Side-chain swaps in a nanobody against KefG

The target is KefG, the glutathione-regulated potassium-efflux system ancillary protein of Escherichia coli.

Target sequence: MMSQPAKVLLLYAHPESQDSVANRVLLKPATQLSNVTVHDLYAHYPDFFIDIPREQALLREHEVIVFQHPLYTYSCPALLKEWLDRVLSRGFASGPGGNQLAGKYWRSVITTGEPESAYRYDALNRYPMSDVLRPFELAAGMCRMHWLSPIIIYWARRQSAQELASHARAYGDWLANPLSPGGR

Starting nanobody, numbered sequentially along the chain: DVQLVESGGGLVQPGGSLRLSCAASGFNVRLYIMGWFRQAPGKEREFIGAIYWSVDFTYYADSEQGRFTISRDNSKNTLYLQMNSLRPEDTAVYYCAKGTKNTVATFKKGSDLYWGQGTLVTVSS

Predicted structure:
């Protein structure tokens, strides 16, 4: 019997989704995959009142959790931070009895407004992107999740349509079978 | 209480155009896939196209030849199907559908959907 691809929960967090060419181009192939559930946080919770049990049920049902968002203030949009704080609670994601996410996979998919060269010790932002994303890696560790290497689309507004299409194709290929040995 | 009310069907001559509407109520449209199916007499219900409402991504059946366009109006919670260059074989009852936990792939199969009552389109000389 052929194995089924891992189920992916794609948490999409963009407050100005219609204005983001790169995030929309990345998101479109994901909506066509049968193993991927696209969960648009700003569409679900424009008032920031998160249905925590519903979100926790979604997390339990999926093996790979993808966080797709722009890099805002060296982090993420406010609603995603609210989601992380409220949904990844003690007793569910951590602490005594909080093993519901253990062994699952975390992958950040992030667009930036600056080139990769800006994320160096001797450049504008003084730290590589891996340092900037450390808080998310720590959160994955708290949940006992496997941290997959982030996908970063640097300087998203300067990418050509062809470059974005290439990124979207690679992203869709990974999403279709995310836990294959070559896809980790 | 999910409600989907289709309208805009009727008799039209070959080559004509028609716009169908589906007024949605009883749920938050932004959270779901919605779309259109049709059923010709004696045939199975056939997928036409779908929209991921919140991001306005549209998808069409592989057999579509670019004659039909799906759109939506957030302020009215209304889904549209613009049909152009109509042919007699387009004669069918057209159904609006709302997904539950569907991806586009599973929505196309017609499983676990909420359905409207349908609106008849007749294309005849």

Every structure and binding effect here is a computed prediction, not a measurement.

Does Y52R+V104I strengthen the starting nanobody's binding to KefG?

Result: No, predicted binding gets much weaker. The binder's Y52, in the CDR2 loop, rests against target T31 and V38, and its V104, in CDR3, also meets T31. The candidate cannot be placed reliably on KefG. Charged arginine may suit this largely nonpolar patch poorly, though either swap could be responsible. The starting nanobody remains the working design, the base for each candidate until one beats it.

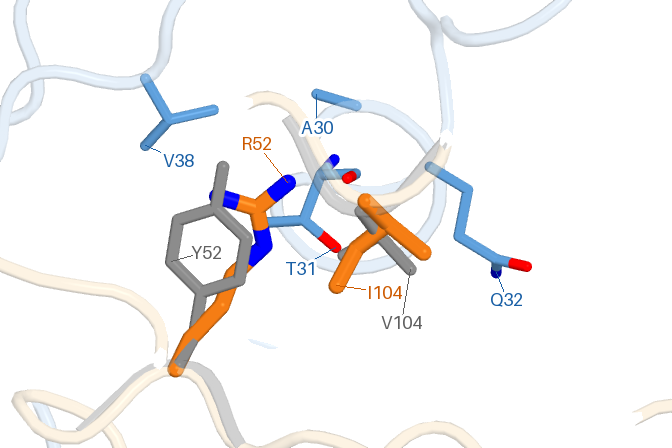
Y52R+V104I laid onto the earlier pose near target A30, T31, Q32 and V38, with old side chains gray, new ones orange and target residues blue. The close-ups each come from a single predicted structure, whose polar contacts are dashed; the text goes by what most predictions agree on, which may be fewer bonds.

Does Y59D+V104I weaken the interaction?

Result: Yes, the modelled interaction weakens sharply. In CDR2, Y59 lies against target K28 and Q32 and hydrogen-bonds to target T31. Aspartate probably lacks the reach to do both jobs, but no dependable pose emerges, and the share owed to V104I is unknown.

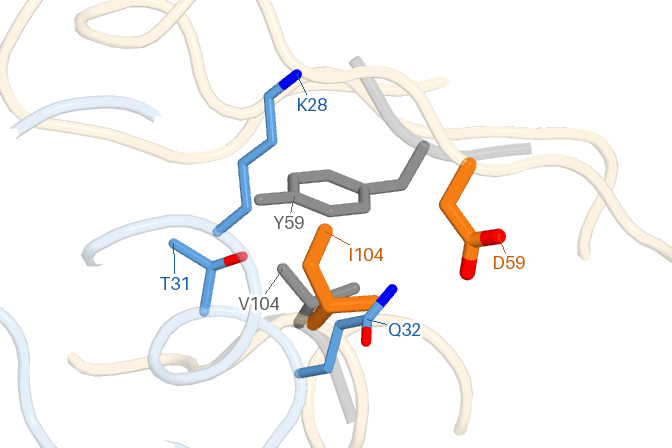
Y59D+V104I beside target K28, T31 and Q32.

What is the binding outcome of F57W?

Result: Predicted binding is severely impaired. The ring of F57, in CDR2, nestles against target R24, L27 and K28, where leucine and the long stems of the charged residues offer nonpolar surface. Tryptophan leaves the binding geometry uncertain, perhaps because its double ring is too bulky.

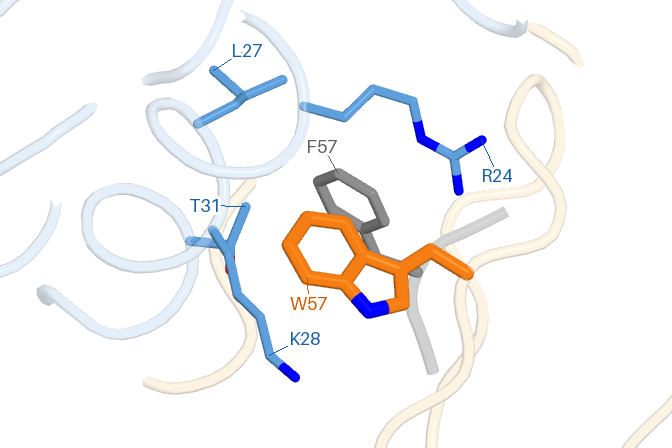
F57W beside target R24, L27, K28 and T31.

Is it correct to say that Y59T outperforms the working design?

Result: No, it is predicted to underperform. Threonine keeps a hydroxyl, but is probably too short to replace tyrosine along the target helix bearing K28, T31 and Q32. Its own contacts cannot be assigned with confidence.

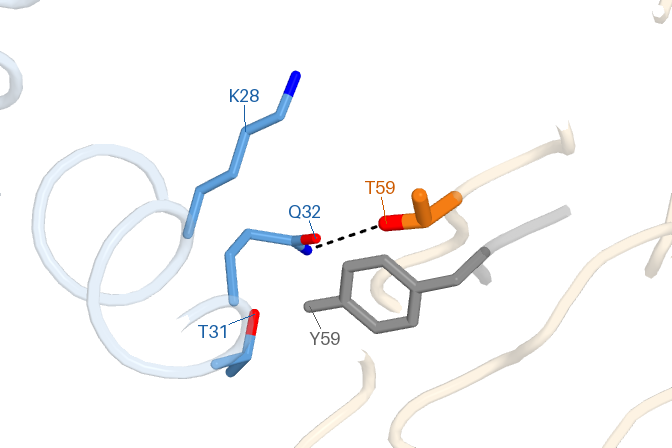
Y59T beside target K28, T31 and Q32.

With Y52Q+Y59L, would the binder hold on more firmly?

Result: No, it is expected to hold far less firmly. Both aromatic rings flanking target T31 disappear, along with the hydrogen bond from the binder's Y59. Lost packing is a plausible cause, although there is no trustworthy pose to inspect and the two effects cannot be separated.

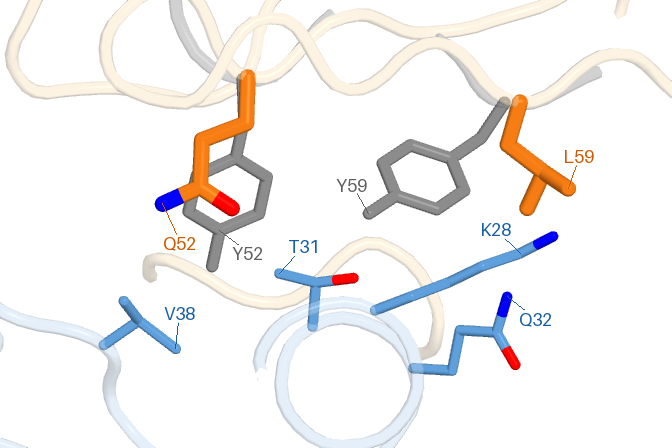
Y52Q+Y59L beside target K28, T31, Q32 and V38.

Does V104L strengthen binding?

Result: No, computed binding stays about the same. Valine sits against target T31, whereas leucine only grazes T31 and Q32. Loosening this CDR3 contact seems to cost little, but with nothing gained, the working design keeps valine.

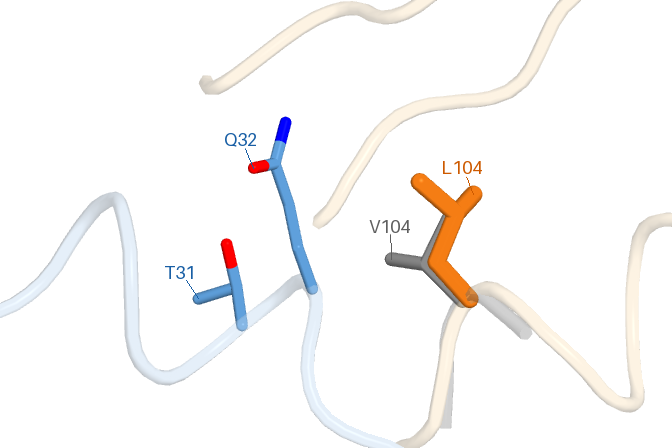
V104L beside target T31 and Q32.

Does R30K+Y52F weaken the interaction?

Result: No, the predicted interaction tightens, and this becomes the working design. In CDR1, K30 brushes target A43 as arginine did, while F52 keeps the ring against target T31 and V38. Shedding tyrosine's hydroxyl may suit that patch, but the unchanged contacts do not reveal which swap helps.

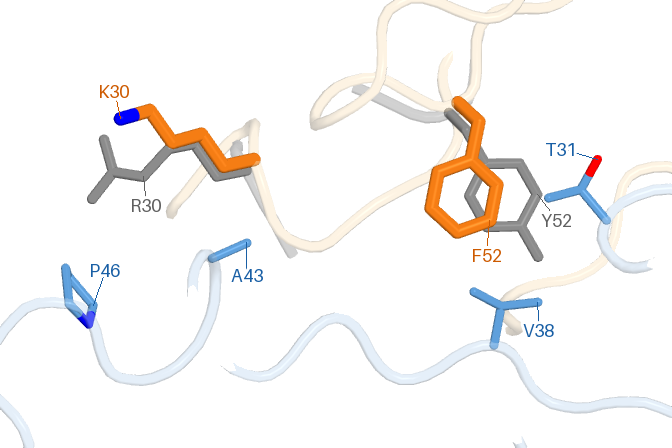
R30K+Y52F beside target T31, V38, A43 and P46.

How does binding fare with F52L?

Result: Modelled binding is greatly impaired, and no convincing pose remains. Leucine is hydrophobic too, so greasiness alone appears insufficient. The surface formed by target T31 and V38 seems to prefer a broad, flat ring.

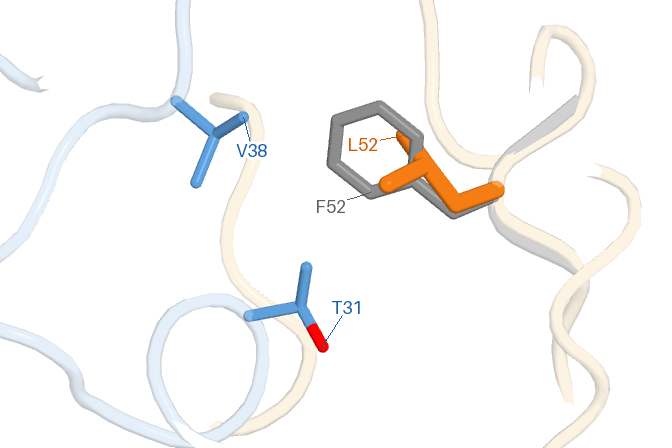
F52L beside target T31 and V38.

Is it fair to say that L31K+N102D outperforms the working design?

Result: No, it is predicted to underperform by a wide margin. The binder's L31, in CDR1, leans on target A43 and H44, and its N102, in CDR3, hydrogen-bonds to the backbone of target V38. The swaps put charges at both contacts, and aspartate cannot donate a hydrogen bond as asparagine can. Either might hurt, and the new contacts are unresolved.

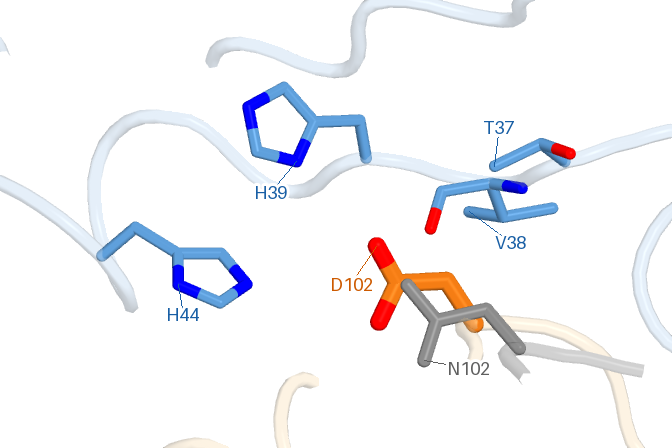
N102D beside target T37, V38, H39 and H44.

With K30R, would the binder grip more firmly?

Result: No, the expected grip is about as firm as before, so K30 stays. Both side chains merely skim target A43. Because this candidate is the starting nanobody with only Y52F added, it points to Y52F as the source of the earlier gain.

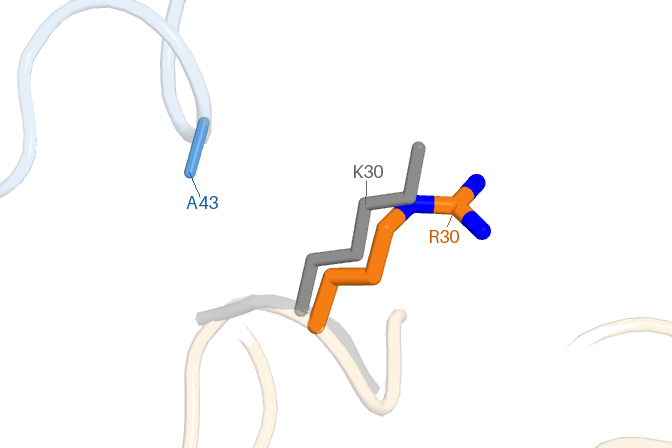
K30R beside target A43.

Does K30D+D56A strengthen binding?

Result: No, predicted binding gets far weaker, with no reliable placement. K30 has only a glancing contact with target A43, as does CDR2's D56 with target Q18 and R24, so the contacts do not explain a loss this large. Altered charge or loop shape might.

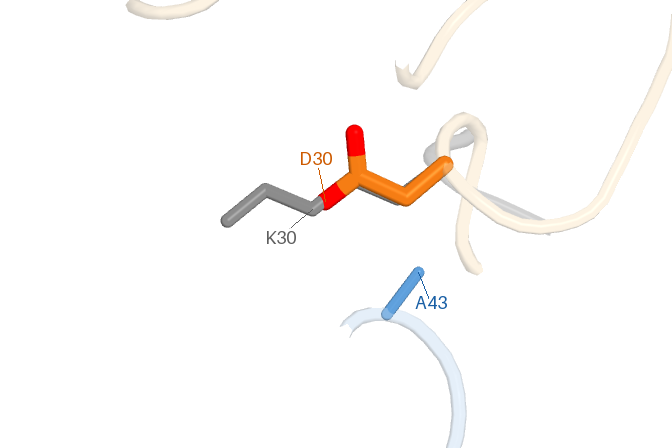
K30D beside target A43.

Does S54Y weaken the interaction?

Result: Yes, the computed interaction weakens greatly. The small S54, in CDR2, hydrogen-bonds to target D40. Tyrosine carries its hydroxyl much farther out, so it probably loses that bond and crowds the site, though the pose is too uncertain to tell.

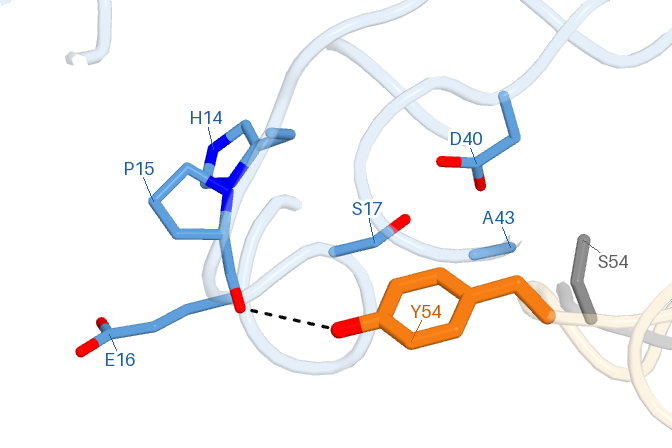
S54Y beside target H14, P15, E16, S17, D40 and A43.

What does F57G do to binding?

Result: Predicted binding is heavily impaired, and the nanobody finds no clear position. Glycine leaves no side chain to cover target R24, L27 and K28, and may also loosen CDR2. Together with F57W, this suggests a site closely matched to phenylalanine's size.

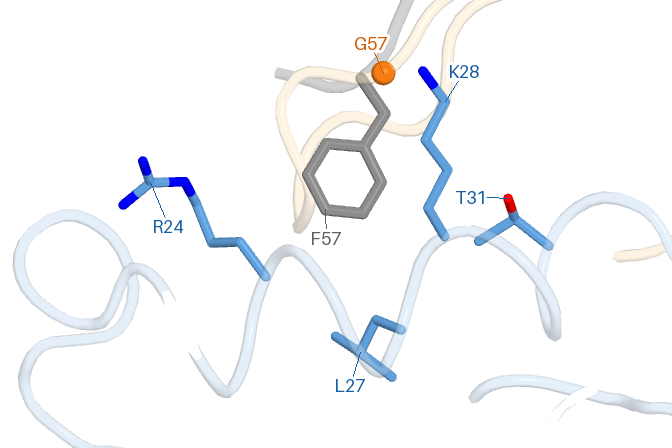
F57G beside target R24, L27, K28 and T31.

Is it correct to say that the binder swap L31T outperforms the working design?

Result: Yes, it is predicted to do better, and it is carried forward. Threonine keeps leucine's contacts with target A43 and H44, and the binder's nearby N28 gains a hydrogen bond to the backbone of A43. The smaller side chain may let CDR1 settle more comfortably.

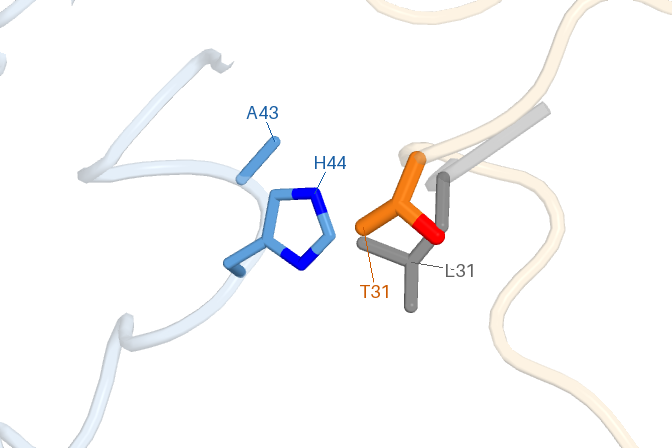
Binder L31T beside target A43 and H44.

With K30P+S54A, would the binder hold on more firmly?

Result: No, the modelled hold is much less firm. The binder's A54 keeps a backbone hydrogen bond to target Q18 but has no hydroxyl for target D40. Its P30 still just brushes target A43, while the bond from N28 to that residue disappears. Both the missing hydroxyl and proline's constraint on CDR1 could contribute.

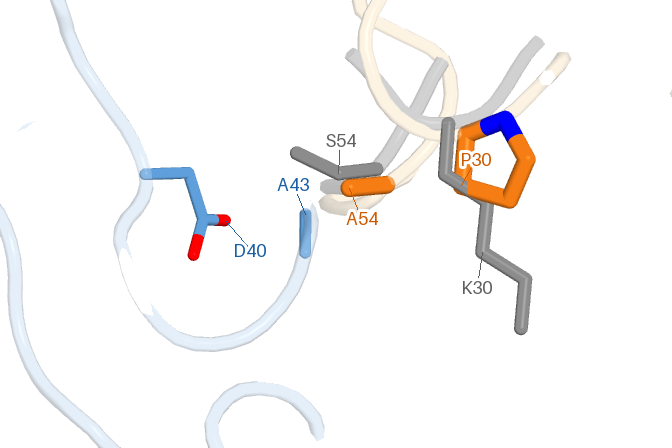
K30P+S54A beside target D40 and A43.

Does V55L strengthen binding?

Result: Yes, predicted binding strengthens greatly, and the swap joins the working design. Like valine, this CDR2 leucine touches target L27 and makes a backbone hydrogen bond to target R24, but it also reaches target Y12. The binder's T58 gains a backbone hydrogen bond to target K28, while its N28 and T103 lose their bonds to the backbones of target A43 and L33. A snugger CDR2 apparently outweighs those losses.

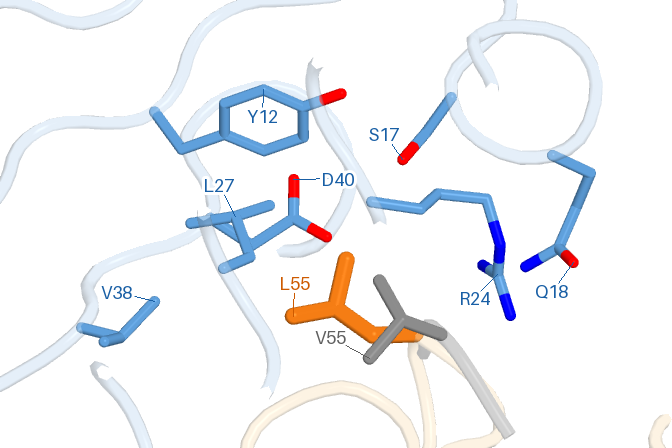
V55L beside target Y12, S17, Q18, R24, L27, V38 and D40.

The best design of the series carries R30K+L31T+Y52F+V55L. It is predicted to bind far better than the start, with a confidently modelled interface.

Final sequence: DVQLVESGGGLVQPGGSLRLSCAASGFNVKTYIMGWFRQAPGKEREFIGAIFWSLDFTYYADSEQGRFTISRDNSKNTLYLQMNSLRPEDTAVYYCAKGTKNTVATFKKGSDLYWGQGTLVTVSS

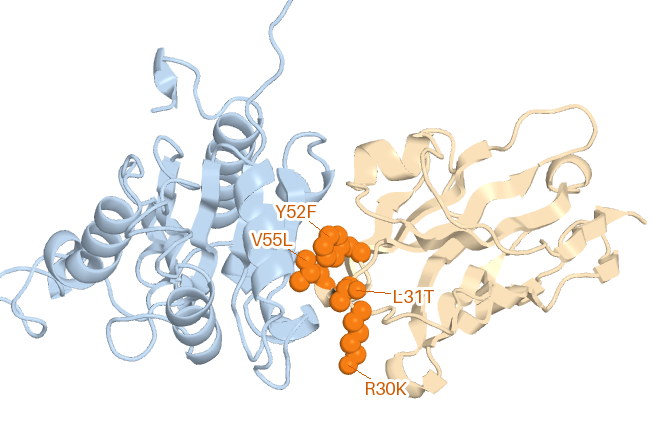
The final complex, with KefG pale blue, the binder pale orange and side chains that differ from the start as orange spheres.

The predictions favor a binder that meets KefG mainly through CDR2. They prefer phenylalanine at 52 against target T31 and V38, leucine at 55 reaching target Y12 and L27, and phenylalanine at 57 against target R24, L27 and K28. Hydroxyls complete the fit, with a small serine at 54 bonding to target D40 and a long tyrosine at 59 bonding to target T31.

Around that core, the predictions favor threonine over leucine at binder position 31, next to target H44, and accept lysine or arginine at 30 and valine or leucine at 104. The binder's T103 and A105 add contact with target S34. The changes to avoid are removing the rings at 52, 57 or 59 and adding bulk at 54 or 57. Aspartate or proline at 30, lysine at 31, alanine at 54 or 56, aspartate at 102 and isoleucine at 104 also deserve caution, though each was tried only alongside another swap.